Designing a nanobody against cold shock-like protein CspA

The target is cold shock-like protein CspA from Pseudomonadota: MTTSTQTGTVKFFNATKGFGFIAPQDGSKDVFVHISAVERAGLGTLNENQKVSFDTERGDNGKISATNLKAL

The starting nanobody, numbered sequentially along its chain: QVQLVESGGGLVQPGGSLRLSCAASGFTVSTNDMGWFRQDPGKEREFVAALFSDGGSTAYADSVKGRFTISRDNAKNTLYLQMNNPKPEDTAVYYCARLSVIYDGGPAQLDEYWGQGTQVTVSS

Here is the predicted structure of the unmutated complex.
Amino acid sequence: MTTSTQTGTVKFFNATKGFGFIAPQDGSKDVFVHISAVERAGLGTLNENQKVSFDTERGDNGKISATNLKAL
Amino acid sequence: QVQLVESGGGLVQPGGSLRLSCAASGFTVSTNDMGWFRQDPGKEREFVAALFSDGGSTAYADSVKGRFTISRDNAKNTLYLQMNNPKPEDTAVYYCARLSVIYDGGPAQLDEYWGQGTQVTVSS
Repeated sequence: MTTSTQTGTVKFFNATKGFGFIAPQDGSKDVFVHISAVERAGLGTLNENQKVSFDTERGDNGKISATNLKAL
Repeated sequence: QVQLVESGGGLVQPGGSLRLSCAASGFTVSTNDMGWFRQDPGKEREFVAALFSDGGSTAYADSVKGRFTISRDNAKNTLYLQMNNPKPEDTAVYYCARLSVIYDGGPAQLDEYWGQGTQVTVSS
């Protein structure tokens, strides 16, 4: 299974609550991002309006989240 | 049983103001992360504002910063969106949502519980 890498802009990231949303550049649905994915990418945190690349993954309950984050 | 009921939508003039309400039942607004989202016909639902349970911190989409304010009334168990200086591009159905991070045997995911929405129309 191959996922396309997307780019987007961080709408917000609340490090205390451990999540945020990324607005994809193509105008598609905002993508949930959890702090664990941010830490796994070595980024520490995300900042509002930060540009990132990411893949999407679907969990067992059908929800979509960002993975493989990279700062751009 | 969880319910979110949005109200307060309608027609508003540019530069005016409107306050949306979201009455919650089945859970406590002040101890949950809450948000407002909006959707134009033919477009995806987009984030507008969030009010977090961590002492009431907030987040706003750039397109609404300085114009919209999210708040809550704990006694009424109600979330609000104050819309000042609305613009024609703010026309949409506005949805209240409860946001929960869930851990279902895999990576963390967001569970979103939505209300039915309330229409806001900003005349041009």

All structures and binding effects described here are computed predictions, and none has been measured.

1. With aspartate 33 to threonine and tyrosine 103 to leucine installed, the binder is predicted to be far inferior to the starting design, which remains the incumbent. The binder's Asp33, in CDR1, forms a salt bridge with target Lys17, and its Tyr103, in CDR3, packs and hydrogen-bonds against target His34. The variant has no reliable pose. Losing either the charge or the aromatic ring could be responsible.

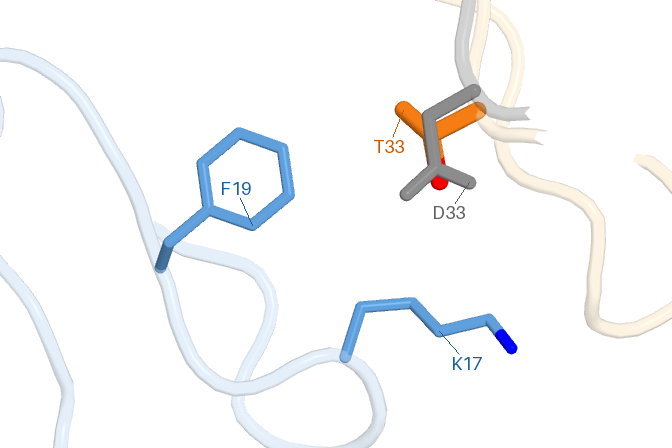
Aspartate 33 to threonine near target Lys17 and Phe19, with the old side chain gray, the new one orange and target residues blue. In every panel, a dashed line is a polar contact in that particular model; the text counts only contacts that most of the models share.

2. In the phenylalanine 52 to leucine variant, predicted recognition of the target is poorer than in the incumbent. From CDR2, Phe52 lies against target Phe12, Asn14, Lys17 and Phe19. Leucine keeps only Asn14 and Lys17, and binder Ser57 loses its hydrogen bond to Asn14. Hydrophobicity alone seems insufficient, since the smaller side chain misses both target rings.

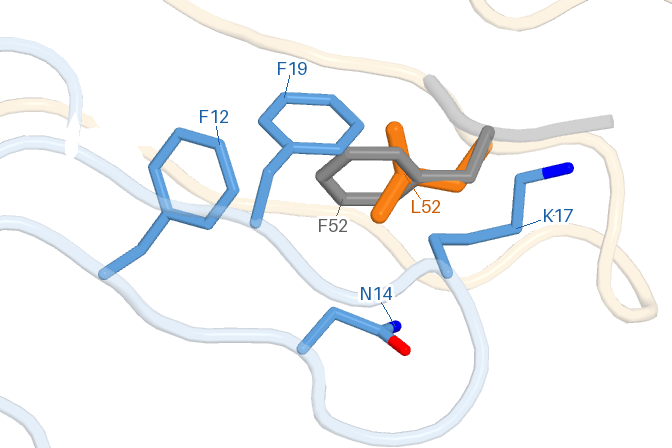
Phenylalanine 52 to leucine, with target Phe12, Asn14, Lys17 and Phe19.

3. With phenylalanine 52 to lysine and leucine 110 to glutamate, the computed affinity sinks far below the incumbent's. Leu110, in CDR3, normally rests on target Phe19, Phe21 and Phe32, so both substitutions put charge against aromatic surface. No convincing complex emerges, plausibly because burying charges there costs water contacts without providing good replacements.

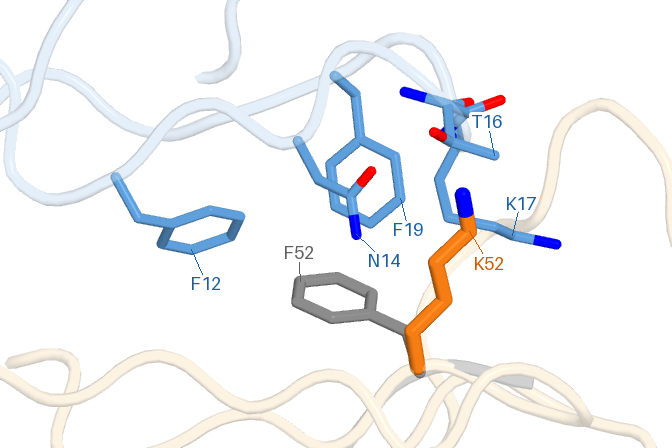
Phenylalanine 52 to lysine, overlaid on the earlier pose, with target Phe12, Asn14, Thr16, Lys17 and Phe19.

4. Carrying aspartate 104 to asparagine and leucine 110 to methionine, the binder is expected to be about equivalent to the incumbent, which stays. Position 104 only grazes the target in either form. Met110 keeps target Phe19 and Phe32, loses Phe21 and adds a backbone hydrogen bond to Asn61, while binder Gln109 leaves target Lys63. A flexible, nonpolar side chain appears tolerable at 110.

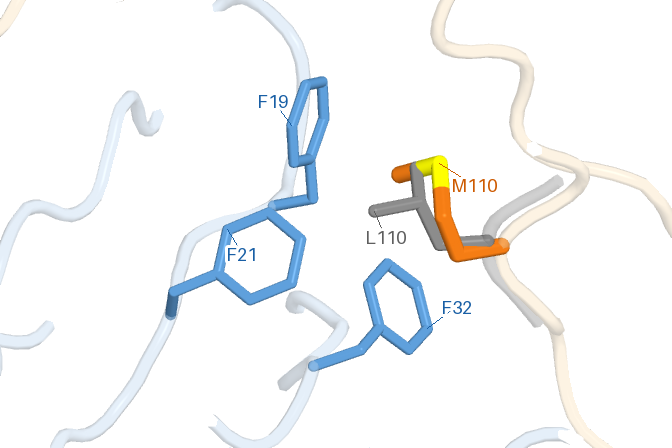
Leucine 110 to methionine, with target Phe19, Phe21 and Phe32.

5. In the variant with glutamine 109 to tryptophan and glutamate 112 to valine, modelled recognition improves, and this design becomes the incumbent. In CDR3, Gln109 reaches target Gly59 and Lys63; tryptophan adds Glu57, Arg58, Ile64 and Ser65. Binder Ile102 also settles against Lys63. Glu112 only brushes target Phe21 and Lys63, and valine makes no lasting contact. The broad indole ring is the likelier source of the gain, although neither substitution is tested alone.

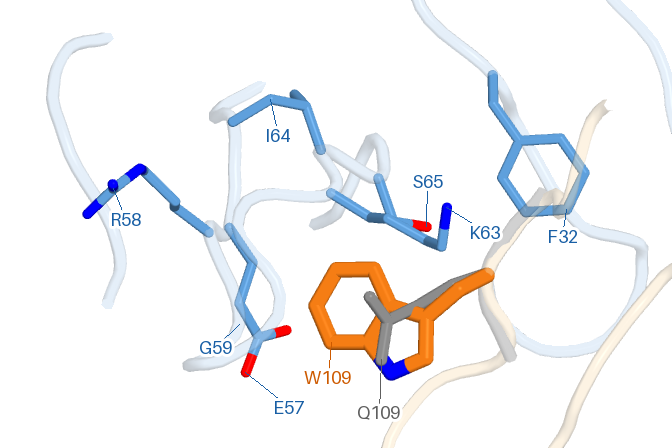
Glutamine 109 to tryptophan, with target Phe32, Glu57, Arg58, Gly59, Lys63, Ile64 and Ser65.

6. With phenylalanine 52 to histidine and leucine 110 to arginine, predicted affinity falls far below the incumbent's. Both original residues pack on the target's phenylalanines, and the variant cannot be placed with confidence. Histidine is a smaller, more polar ring and arginine is long and charged, so either may fit this surface poorly.

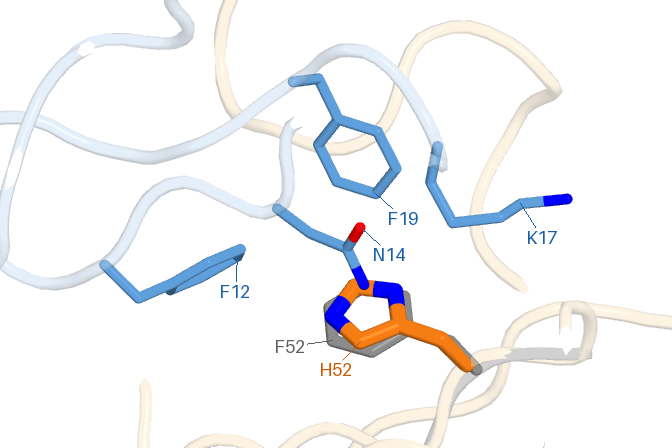
Phenylalanine 52 to histidine, overlaid on the earlier pose, with target Phe12, Asn14, Lys17 and Phe19.

7. With valine 101 to isoleucine and leucine 110 to glutamine installed, the binder is predicted to be far inferior. Val101, in CDR3, shares target Phe19 and Phe32 with Leu110, and the variant has no dependable pose. Isoleucine adds bulk, while glutamine brings a polar amide to a nonpolar patch; their effects cannot be separated.

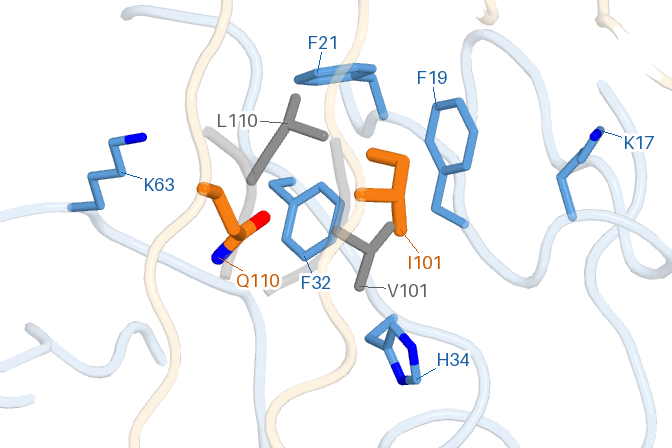
Leucine 110 to glutamine and valine 101 to isoleucine, with target Lys17, Phe19, Phe21, Phe32, His34 and Lys63.

8. In the variant pairing valine 101 to isoleucine with leucine 110 to tyrosine, computed recognition is far poorer than the incumbent's. The original pair covers target Phe19, Phe21 and Phe32, whereas the new pair yields no trustworthy complex. Enlarging both side chains may overcrowd the space they share.

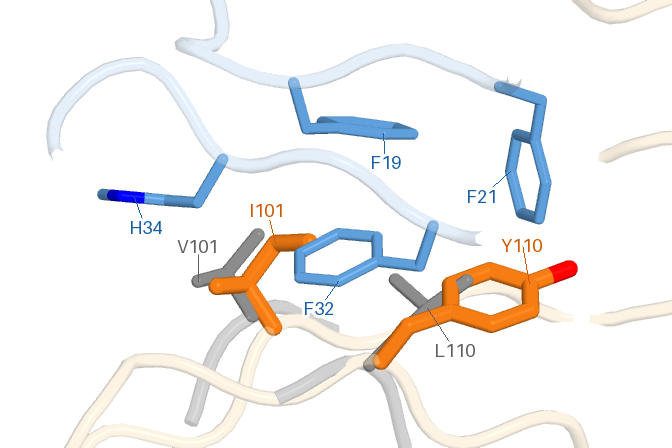
Leucine 110 to tyrosine and valine 101 to isoleucine, with target Phe19, Phe21, Phe32 and His34.

9. With aspartate 54 to glutamine and leucine 110 to glutamate, expected affinity drops far below the incumbent's. Asp54, in CDR2, hydrogen-bonds to target Asn14 and touches Thr16 and Lys17. No reliable pose remains. As in design 3, a carboxylate facing the target's phenylalanines is a suspect, though the change at 54 may contribute.

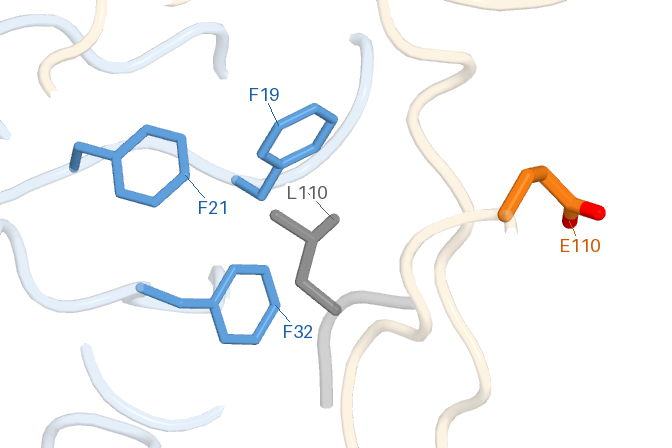
Leucine 110 to glutamate, overlaid on the earlier pose, with target Phe19, Phe21 and Phe32.

10. Given leucine 99 to methionine and tyrosine 103 to tryptophan, the binder is predicted to be far superior, and it becomes the incumbent. CDR3 position 99 packs on target Phe19 before and after. Trp103 gives up tyrosine's hydrogen bond to target His34 but lies across both His34 and Ser36. Binder Ala108 gains target Phe32, while Ile102 slips from Lys63. The larger ring plausibly helps, but methionine may share the credit.

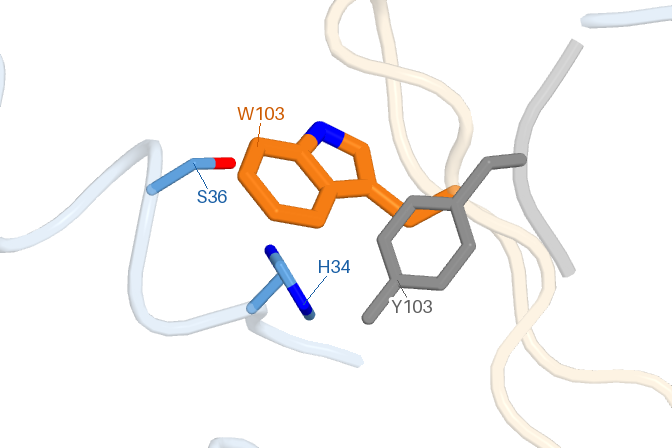
Tyrosine 103 to tryptophan, with target His34 and Ser36.

11. In the variant with phenylalanine 52 to glutamate and leucine 110 to isoleucine, modelled recognition is far poorer. Both positions normally contact the target's aromatic patch, and the new complex is too uncertain to interpret. A charge at 52 seems the harsher change, but isoleucine's different branching could also disturb packing.

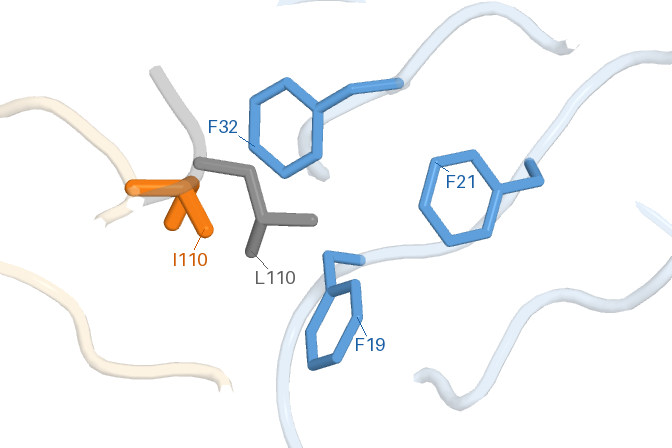
Leucine 110 to isoleucine, overlaid on the earlier pose, with target Phe19, Phe21 and Phe32.

12. The isoleucine 102 to phenylalanine variant's predicted affinity sinks below the incumbent's. Ile102, in CDR3, only skims target Lys63, whereas phenylalanine packs against it. The contacts do not explain the loss, and they show that an added contact need not be a benefit.

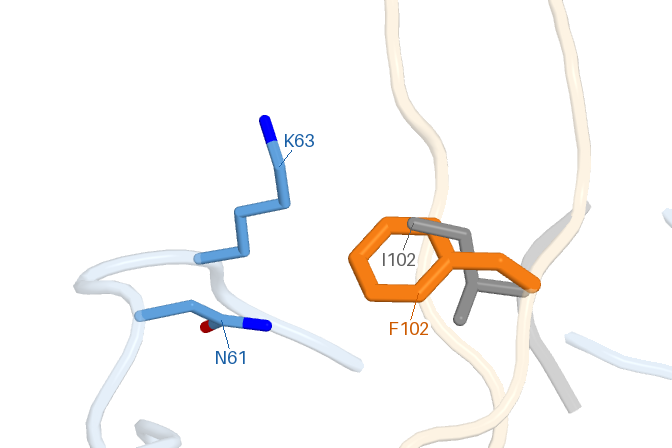
Isoleucine 102 to phenylalanine, with target Asn61 and Lys63.

13. With leucine 110 to tyrosine installed alone, the binder is expected to be far inferior. Leucine's fit against target Phe19, Phe21 and Phe32 gives way to no credible pose. Tyrosine therefore does harm without the Ile101 of design 8, perhaps because its rigid ring and hydroxyl cannot be accommodated. An aromatic surface does not always favor an aromatic partner.

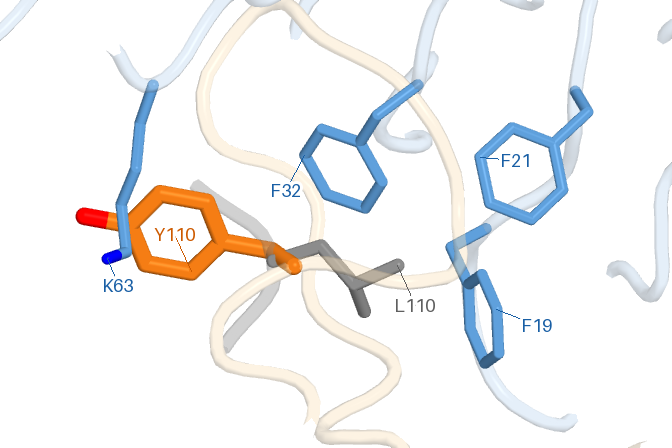
Leucine 110 to tyrosine, overlaid on the earlier pose, with target Phe19, Phe21, Phe32 and Lys63.

14. In the tryptophan 103 to phenylalanine variant, computed recognition is poorer than in the incumbent. Phenylalanine keeps target His34 but misses Ser36. New contacts, from binder Val101 to His34 and from binder Ile102 and Asp111 to target Lys63, do not compensate. This single substitution supports a preference for the larger ring at 103.

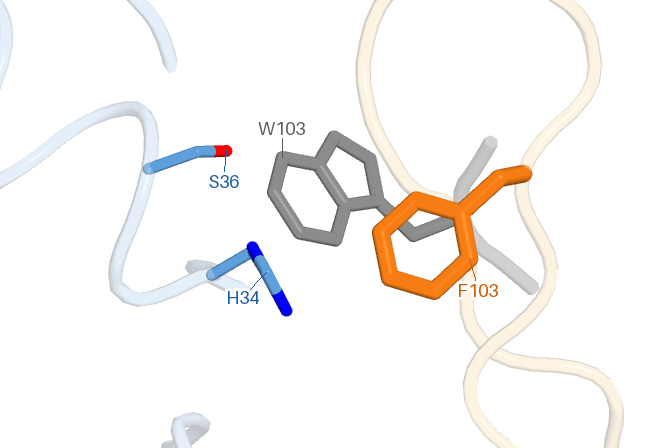
Tryptophan 103 to phenylalanine, with target His34 and Ser36.

15. The proline 107 to arginine variant's predicted affinity rises above the incumbent's, and this design takes over. Pro107, in CDR3, merely packs on target Glu57. Arginine adds a salt bridge to it and also touches target Arg40, despite their like charges. Binder Val101, Ile102 and Asp104 gain contacts with target His34, Lys63 and Asn61, respectively, while binder Asp62, Trp103 and Ala108 lose target Asn49, Ser36 and Phe32. The salt bridge probably outweighs the repulsion, though the loop's readjustment may also matter.

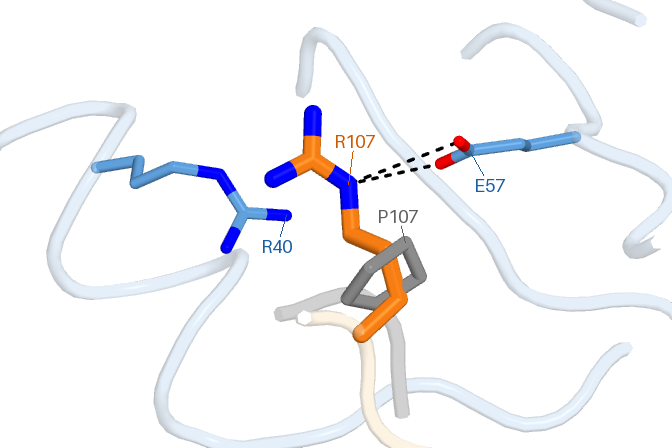
Proline 107 to arginine, with target Arg40 and Glu57.

16. With phenylalanine 52 to histidine and methionine 99 to tyrosine installed, the binder is predicted to be far inferior. His52 retains target Phe12, Asn14 and Lys17 but loses Phe19. Tyr99 packs on Phe19 as methionine does, and binder Ala50 gains Phe12. Losing the contact between 52 and Phe19 echoes design 2, although tyrosine's bulk could also contribute.

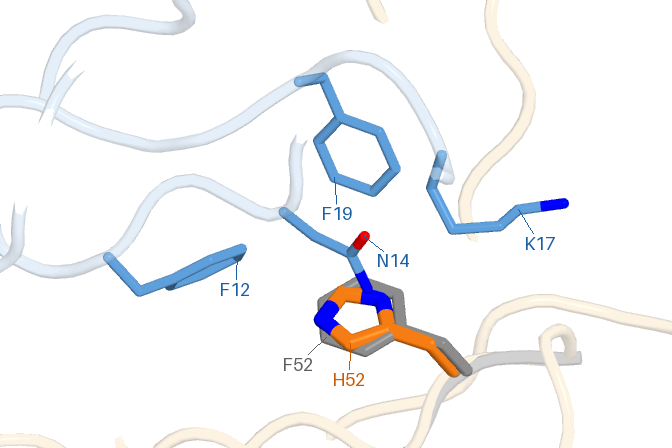
Phenylalanine 52 to histidine, with target Phe12, Asn14, Lys17 and Phe19.

17. In the variant with aspartate 33 to glutamate and aspartate 54 to lysine, modelled recognition is about equal to that of the incumbent, which is retained. Glu33 preserves the salt bridge to target Lys17 and the packing on Lys17 and Phe19. Lys54 abandons aspartate's contacts with target Asn14, Thr16 and Lys17. Those contacts seem dispensable, unless glutamate offsets their loss.

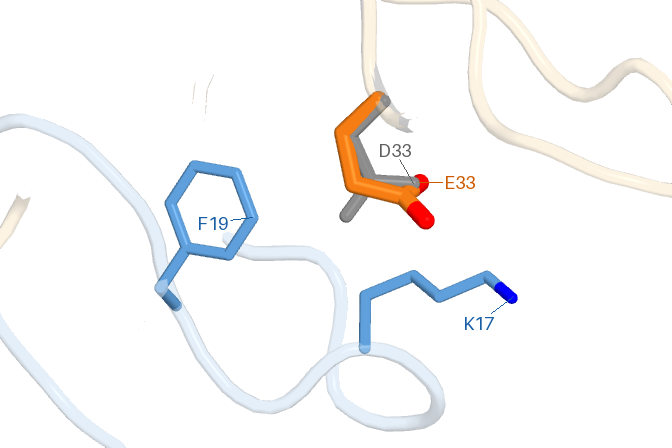
Aspartate 33 to glutamate, with target Lys17 and Phe19.

The best binder overall is design 15, which has a confidently modelled interface and is predicted to be far better than the start. It carries leucine 99 to methionine, tyrosine 103 to tryptophan, proline 107 to arginine, glutamine 109 to tryptophan and glutamate 112 to valine.

Its sequence is: QVQLVESGGGLVQPGGSLRLSCAASGFTVSTNDMGWFRQDPGKEREFVAALFSDGGSTAYADSVKGRFTISRDNAKNTLYLQMNNPKPEDTAVYYCARMSVIWDGGRAWLDVYWGQGTQVTVSS

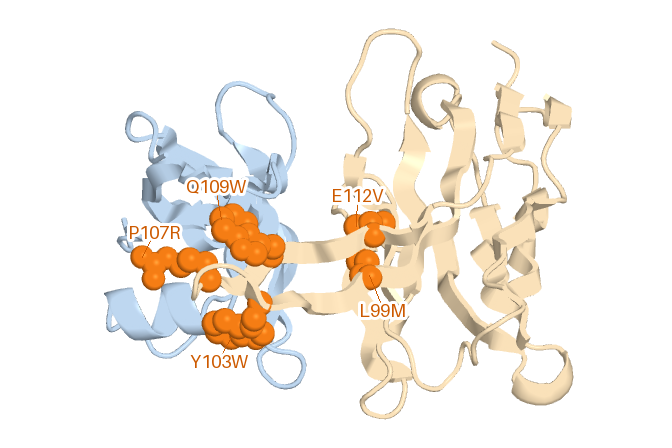
The final complex, with the target pale blue, the binder pale orange and side chains that differ from the start as orange spheres.

The predictions favor a binder that covers the target's Phe12, Phe19, Phe21 and Phe32 with well-fitted nonpolar side chains. That means phenylalanine at binder position 52 and leucine, or perhaps methionine, at 110, supported by Met99, Val101 and the framework's Phe37 and Phe47. Around this core, they favor tryptophan at 103 against target His34, tryptophan at 109 along the target stretch from Glu57 to Ser65, arginine at 107 beside target Glu57, and an acidic residue at 33 for target Lys17.

They disfavor leucine at 52, tyrosine at 110, and phenylalanine at 102 or 103. Every design with a charged or polar residue at 52 or 110 also fares far worse, although, apart from tyrosine at 110, these residues are tested only alongside another substitution. Charge appears best placed at the rim of the aromatic patch, next to a partner of opposite sign.